# Side-chain changes in a nanobody designed against a VOC domain-containing protein

The target was a VOC domain-containing protein, possibly just one domain of it.

Target sequence: MLDHVSITVSDIAAAEKFYDAIMHALGIVKVGRRDDWLGYGERSRASYPDRVYISIRKGAKPDDAPGRHWCFKAKWQTQVDAFWDAGIAAGGSDEGAPGLRSYHTSYYAAFLRDPDGNRIEAVCHAAV

Starting nanobody (numbered sequentially along the chain): EVQLQESGGGLVQAGGSLRLSCAASGSTDGIFWSGWYRQAPGKQREVVAVIFSDGVTIYVDSVKGRFTISRDNAKNTVYLQMNSLKPEDTAVYYCNVLKADAYDTSEWGKGTLVTVSS

Co-folded model of the target and the binder:
């Protein structure tokens, strides 16, 4: 479905601290950095057309639009726990501690805001 | 199941140092995350420092440059070296670990008290 998405941040150094931490907790590899850009995940190629990556791009501080929300898949509930702790340690804000949600019986998720207030979620659907 | 035991706390003057230890036993295979946390009176438990199984570390800003987390894999022990201690570092310190599986987290231990006097 998605090939890639972008998240706008106002401070690449603060963002790098936060996104390096949460992506490492989720087991997502870093693919690059520049003064105005960070990359995580895997770029698609002709031989690997189904990969997904995310870019963090410097720009004006984003507004707090309700529909602006990025959710990452975790393999295990413990990655959701690590995501939340790592993000808070690295300059993020708590928006919902790890726990089951009512969307379905195994929806285990945590919610953060990045340093600019972007809404970031991690979810595990695996049964405990 | 992983059992955790914290030690090394005590009373220290501001500017002093302490080294905390967290010994892990039981089913320690698959640990990808080890962390130190602290809880000051009347506050929530908060993360202080983390070490991943590949050696990557994360520190909260309030301790960065003063605290060092490390691990001895042969002993299944995680350490927190705390230098230049301040009165605001006074708390009960806990360790925790996270495993690469969908089932269990370790139980919190009793912690080790660190008191920093001015």
């Amino acid at each position: 479905m998605l090939d890639h998405v972008s998240i706008t941040v106002s401070d690449i150094a603060a963002a790098e601290k936060f996104y390096d931490a949460i992506m490492h907790a989720l087991g997502i590899v870093k693919v690059g950095r520049r003064d105005d850009w960070l990359g995580y995940g895997e770029r698609s190629r002709a031989s690997y057309p189904d990969r997904v990556y995310i870019s963090i791009r410097k720009g004006a501080k984003p507004d707090d639009a309700p529909g602006r929300h990025w959710c990452f898949k975790a393999k295990w509930q413990t990655q959701v726990d690590a995501f939340w702790d790592a993000g808070i340690a690295a300059g993020g804000s708590d928006e919902g501690a790890p726990g089951l949600r009512s969307y379905h019986t195994s929806y285990y998720a945590a919610f953060l805001r990045d340093p600019d207030g972007n809404r970031i979620e991690a979810v595990c659907h695996a049964a405990v | 199941e992983v059992q955790l035991q914290e030690s090394g706390g005590g009373l220290v003057q501001a500017g002093g140092s302490l080294r905390l230890s967290c010994a892990a036993s039981g089913s320690t295979d698959g640990i990808f995350w080890s962390g130190w946390y602290r809880q000051a009176p009347g506050k929530q438990r908060e993360v202080v420092a983390v070490i991943f199984s590949d050696g990557v570390t994360i520190y909260v800003d309030s301790v960065k440059g003063r605290f060092t987390i490390s691990r001895d894999n042969a002993k299944n022990t995680v350490y927190l070296q705390m230098n230049s201690l301040k009165p605001e570092d006074t708390a009960v310190y806990y360790c925790n670990v996270l495993k690469a599986d969908a089932y269990d987290t370790s139980e919190w231990g009793k912690g080790t008290l660190v008191t920093v006097s001015s």

All structures and binding effects described here were computed, and none was measured.

## 1. Asp101Ser

Changing the binder's Asp101 to serine, in CDR3, was predicted to stabilize the complex. The aspartate had made a backbone hydrogen bond to the target's Thr78, whereas serine only grazed that residue and its neighbor Trp76. A small, neutral side chain may be easier to accommodate here than a carboxylate, which is costly to strip of water, but the contacts alone did not explain the gain. This variant became the incumbent, the design to beat.

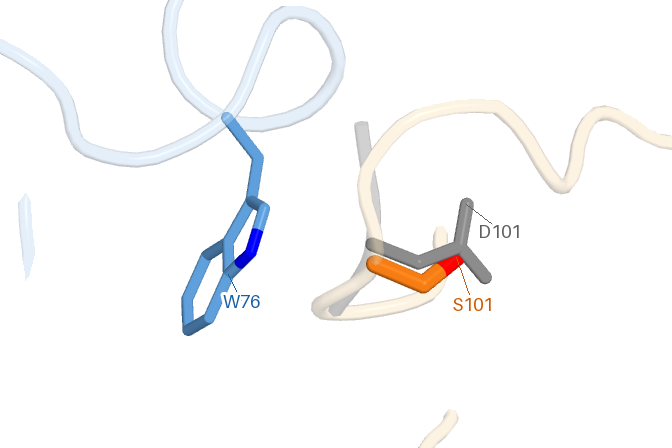
Asp101Ser beside the target's Trp76, with the old side chain in gray, the new one in orange and target residues in blue. Each close-up shows one of several predicted models, with close polar atoms joined by dashes; the text goes by what most predictions agree on, which may be fewer bonds.

## 2. Lys99Gln

Lys99Gln, also in CDR3, was predicted to be severely damaging. The binder's lysine had formed a backbone hydrogen bond with the target's Thr78, and with glutamine there was no longer a reliable model of the complex. Glutamine has the same backbone, so the loss of that bond is no obvious explanation. Lysine's charge or its influence on loop shape may have mattered. The incumbent kept Lys99.

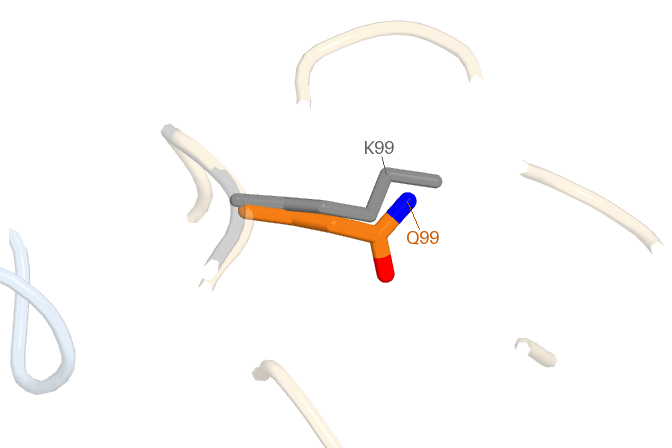
Lys99Gln, with no target residue near enough to be drawn.

## 3. Asp54Asn and Ser101Tyr

With Asp54Asn in CDR2 and Ser101Tyr in CDR3, the nanobody was predicted to bind far more weakly. Its Asp54 had been hydrogen-bonded to the target's His24, while Ser101 lay lightly against Trp76 and Thr78. The variant could not be placed on the target with confidence. Asparagine keeps aspartate's shape but lacks its charge, and tyrosine needs much more room than serine. Either could have been responsible, and neither was kept.

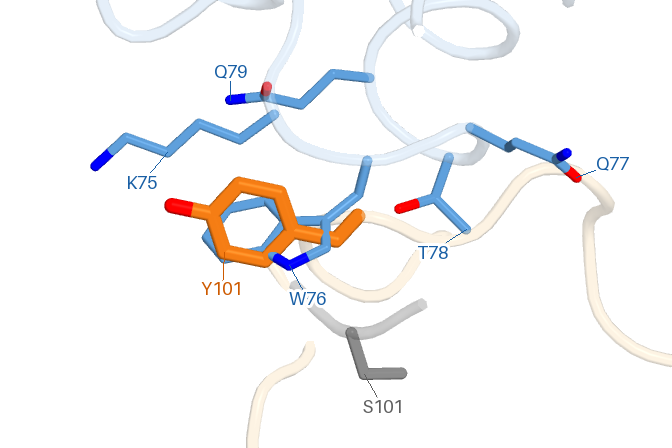
Ser101Tyr, with the variant laid onto the earlier design's pose, near the target's Lys75, Trp76, Gln77, Thr78 and Gln79.

## 4. Asp54Gln and Tyr103Gly

Pairing Asp54Gln with Tyr103Gly was predicted to destabilize the complex greatly. In the incumbent, Asp54 bonded to the target's His24 and CDR3's Tyr103 rested on the target's terminal Val128. No dependable binding arrangement emerged for the variant. Glutamine is neutral and longer than aspartate, while glycine removes the ring and makes a loop more flexible. Their effects could not be separated, and both were dropped.

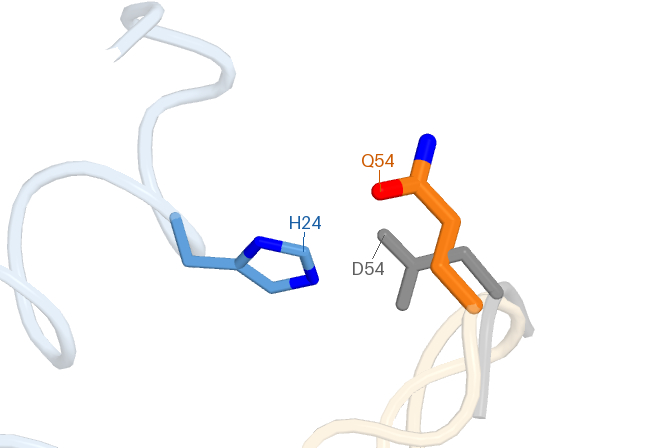
Asp54Gln next to the target's His24.

## 5. Ile58Phe and Ser101Phe

Ile58Phe in CDR2, together with Ser101Phe in CDR3, was predicted to diminish binding sharply. The binder's Ile58 had nestled against the target's helical Ala21, Ala86 and Ala89, and Ser101 had skimmed Trp76 and Thr78. With both rings added, the binder's position became uncertain. This was the second heavy loss involving an aromatic residue at 101, which hinted at crowding, although each came with another change. The incumbent stayed.

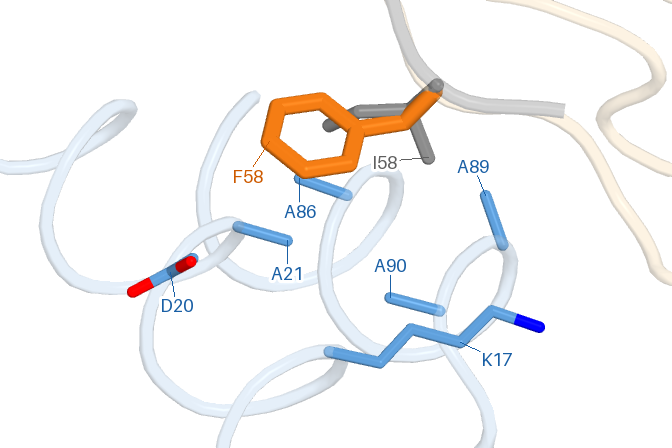
Ile58Phe among the target's Lys17, Asp20, Ala21, Ala86, Ala89 and Ala90.

## 6. Trp33Leu

Trp33Leu, in CDR1, was predicted to boost binding. The tryptophan had covered the target's Ala82, Asp85 and Ala86, while leucine touched only Ala82. Elsewhere, the binder's framework Val47 picked up the target's Ile88, its Ile58 reached Ala90, and its Leu98 let go of Thr78.

Alanines give a helix a flat face with little room to bury a large ring. The smaller leucine may have let the nanobody settle more snugly along that helix, which would account for the new contacts. Leu33 joined Ser101 in the incumbent.

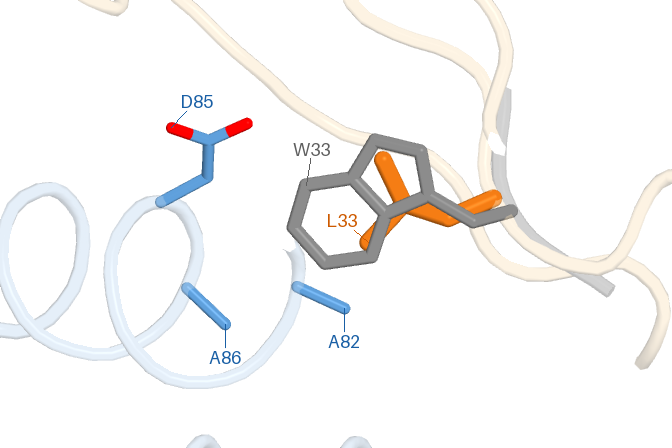
Trp33Leu facing the target's Ala82, Asp85 and Ala86.

## 7. Ala102Pro

Ala102Pro, in CDR3, was predicted to be tolerated, with no clear gain or loss. The binder's alanine had only brushed the target's Trp76 and Val128, and proline lay more firmly against Trp76. Proline often sits well on aromatic rings and restricts the backbone, but neither property brought an evident advantage here. The incumbent retained Ala102.

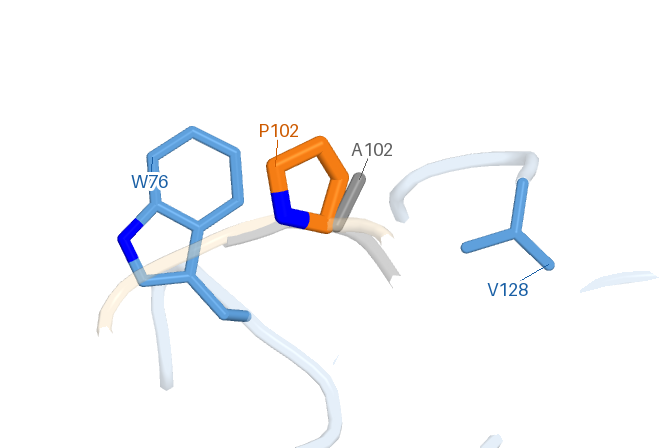
Ala102Pro near the target's Trp76 and Val128.

## 8. Val56Ser

Replacing CDR2's Val56 with serine was predicted to be very harmful. Valine had leaned on the target's His24, and without it the complex could not be modelled convincingly. Serine is smaller and polar, so it probably failed to supply the nonpolar surface that had covered part of the histidine ring. Val56 stayed.

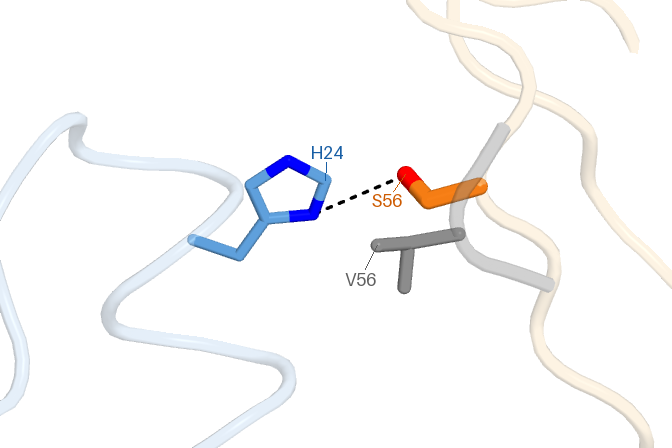
Val56Ser beside the target's His24.

## 9. Phe52Ile

A large drop in predicted binding came with Phe52Ile, in CDR2. The binder's phenylalanine had lain across the target's His24 and Ala25, and the isoleucine variant had no trustworthy placement. Both side chains are hydrophobic, which suggested that the reach and flat face of the ring were what counted. The change was discarded.

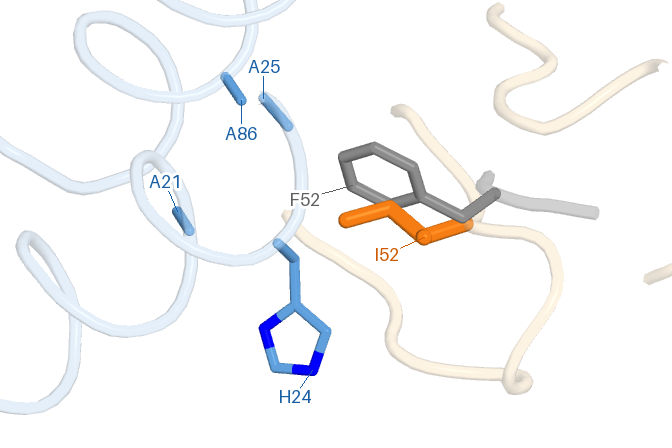
Phe52Ile with the target's Ala21, His24, Ala25 and Ala86.

## 10. Asp54Val

Asp54Val was predicted to destabilize the complex severely. Valine's side chain cannot reproduce the hydrogen bond from the binder's Asp54 to the target's His24, and no well-defined complex was obtained. This was the first change at 54 made alone, so the loss could be assigned to that position. The earlier asparagine and glutamine variants were consistent with a need for the carboxylate, though their accompanying changes prevented a firm conclusion. Asp54 remained.

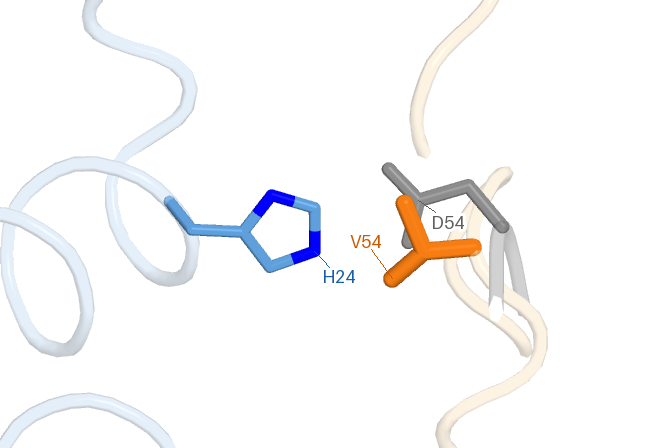
Asp54Val next to the target's His24.

## 11. Phe52Ala and Tyr103Asn

The variant carrying Phe52Ala and Tyr103Asn was predicted to bind much more weakly. It removed the binder's rings that had touched the target's His24 and Ala25 in CDR2 and Val128 in CDR3, and its binding geometry was left unresolved. Since even isoleucine had been costly at 52, alanine could plausibly explain the whole result, leaving Tyr103's importance unknown. Neither change was carried forward.

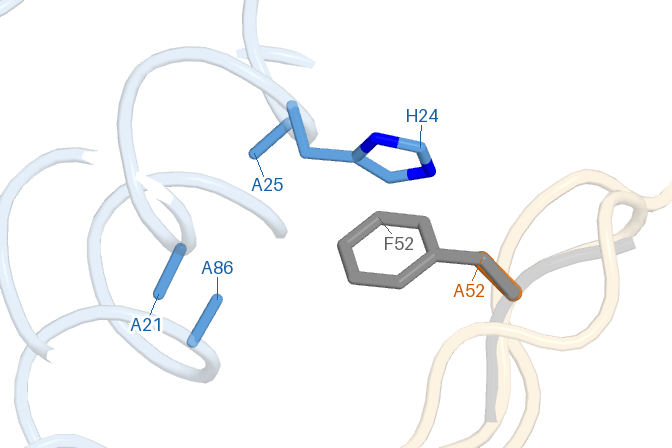
Phe52Ala, with the variant overlaid on the earlier design's pose, by the target's Ala21, His24, Ala25 and Ala86.

## 12. Ile58Phe

On its own, Ile58Phe was predicted to be harmless but no better than the incumbent. Isoleucine had contacted the target's Ala21, Ala86, Ala89 and Ala90. Phenylalanine kept Ala21 and Ala90, gave up the others and reached Asp20. The binder's Val50 and Phe52 now touched Ala86, and its Tyr59 gained a backbone hydrogen bond to the target's Lys17.

These gains and losses apparently balanced. The result also pointed toward Ser101Phe as the problem in variant 5, although that variant still had Trp33. The incumbent kept Ile58.

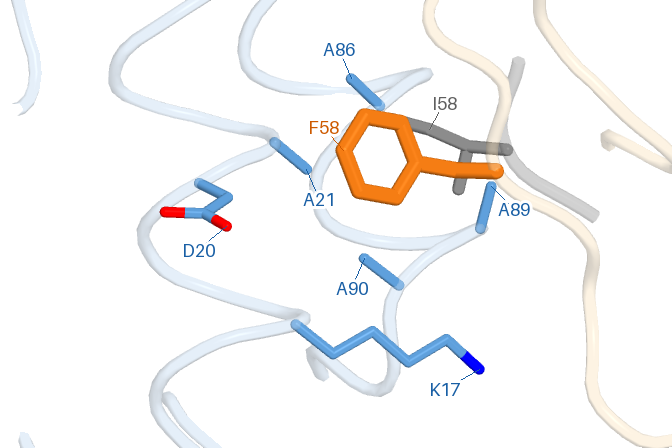
Ile58Phe surrounded by the target's Lys17, Asp20, Ala21, Ala86, Ala89 and Ala90.

## 13. Leu98Lys and Ala102Pro

Leu98Lys and Ala102Pro, both in CDR3, were together predicted to be advantageous. Lysine preserved leucine's contacts with the target's Asp81 and Ala82 and added a salt bridge to Asp85. Proline made no lasting contact, where alanine had grazed Trp76 and Val128. The binder's Phe32, Ser101 and Asp104 all gained contact with the target's Trp76, while Phe32 lost Gln79.

Lysine suits an acidic patch because its hydrocarbon stem can pack while its charged tip reaches a carboxylate. As proline alone had made little difference, lysine was the likelier source of the gain, though the two may have cooperated. Both entered the incumbent.

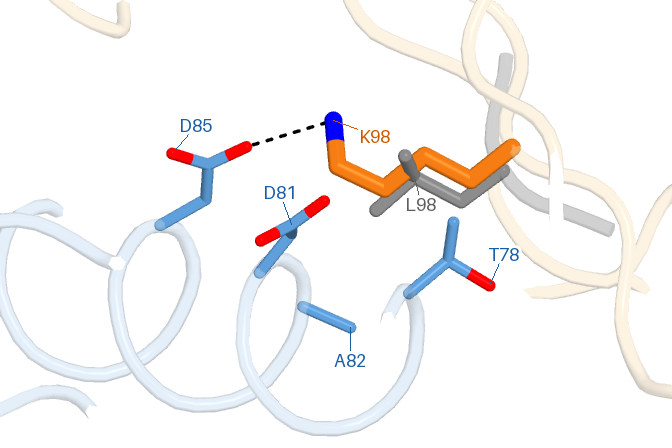
Leu98Lys alongside the target's Thr78, Asp81, Ala82 and Asp85.

## 14. Phe32Ile and Lys98Ala

Phe32Ile in CDR1 combined with Lys98Ala was predicted to be highly damaging. The binder's Phe32 had spanned the target's Trp76, Thr78 and Ala82, and Lys98 had packed against Asp81 and Ala82 while pairing with Asp85. The variant yielded no credible complex. Losing an aromatic ring and a salt bridge on the same stretch of target probably removed too much support, but the share of each was unknown. Both changes were rejected.

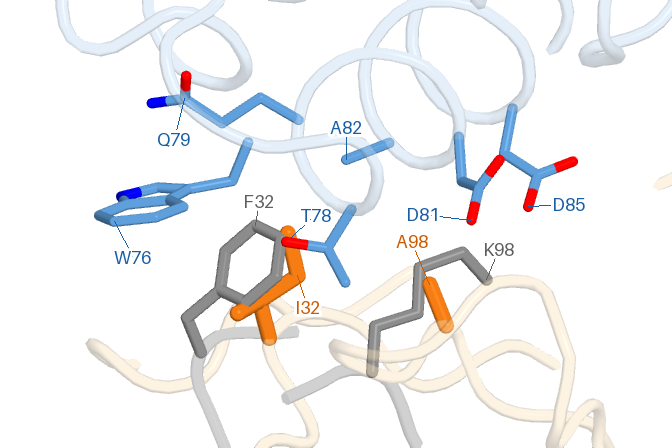
Phe32Ile and Lys98Ala opposite the target's Trp76, Thr78, Gln79, Asp81, Ala82 and Asp85.

## 15. Ile58Gln

Ile58Gln was predicted to diminish binding greatly. Glutamine still touched the target's Ala21, Ala89 and Ala90, trading Ala86 for Lys17. The binder's Val50 and Phe52 gained Ala86 and its Phe32 regained Gln79, but Phe32, Ala100 and Ser101 all came away from the target's Trp76.

Alanine side chains offer an amide no hydrogen-bond partners. Since isoleucine and phenylalanine had performed similarly, polarity seemed a likelier problem than size, perhaps compounded by the lost packing around Trp76. Ile58 was retained.

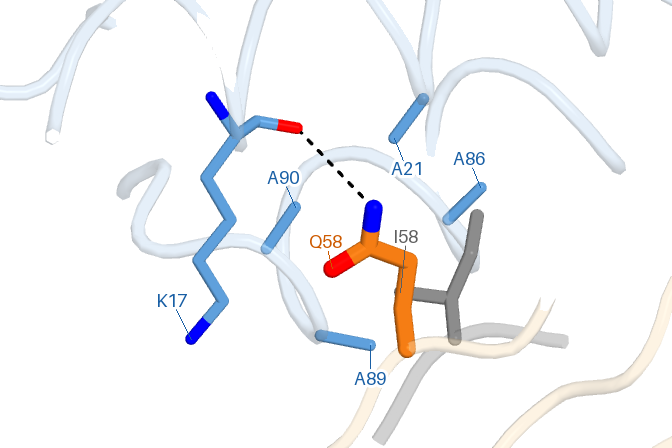
Ile58Gln amid the target's Lys17, Ala21, Ala86, Ala89 and Ala90.

## 16. Phe52Ile

Phe52Ile, now made in the incumbent carrying Lys98 and Pro102, was again predicted to be very harmful. This time the contacts could be read: isoleucine kept the target's His24 but lost Ala25. The binder's Phe32, Ser101 and Asp104 also lost the target's Trp76, with Asp104 gaining Thr78. The shorter side chain apparently could not span the surface that the ring had covered, and the disturbance seemed to spread across the interface. Phe52 stayed.

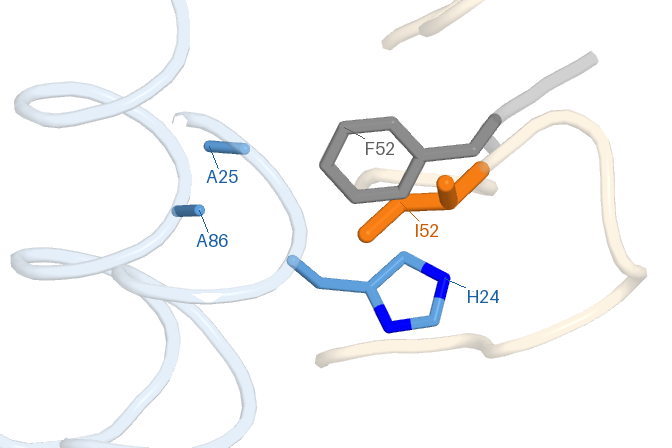
Phe52Ile by the target's His24, Ala25 and Ala86.

## The resulting design and the target's preferences

The best design was variant 13, carrying Trp33Leu, Leu98Lys, Asp101Ser and Ala102Pro. It was predicted to bind far more tightly than the starting nanobody, with a confidently modelled interface.

Final sequence: EVQLQESGGGLVQAGGSLRLSCAASGSTDGIFLSGWYRQAPGKQREVVAVIFSDGVTIYVDSVKGRFTISRDNAKNTVYLQMNSLKPEDTAVYYCNVKKASPYDTSEWGKGTLVTVSS

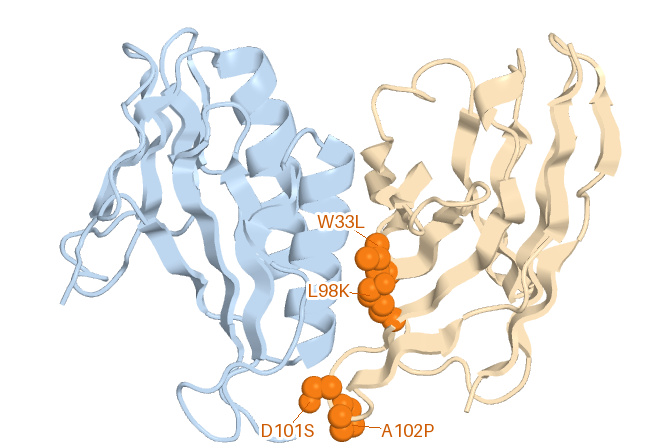
The whole final complex, with the target in pale blue, the binder in pale orange and side chains that differ from the start as orange spheres.

Around the target's His24, the predictions favored an aromatic ring at binder position 52, a hydrogen-bonding aspartate at 54 and a nonpolar valine at 56. A single substitution at any of these was very costly.

On the alanine-rich helical surface, they favored hydrophobic side chains of suitable size: leucine over tryptophan at 33, and isoleucine or phenylalanine over glutamine at 58. Near the target's Asp85, lysine at 98 appeared useful. The framework also contributed, with Tyr37 bonding to the target's Asp85, Asp61 pairing with Lys17, and Val47 and Val60 touching Ala89, although these positions were never varied.

At the target's Trp76 and Thr78, the favored design kept Phe32, Lys99, Ala100 and a small Ser101, while its Asp104 hydrogen-bonded to Thr78 and the backbone of Gln77. Position 102 accepted alanine or proline. Overall, the predictions argued against weakening the contacts around His24, putting a polar amide among the alanines, replacing Lys99 with glutamine and, less certainly, adding a bulky ring at 101.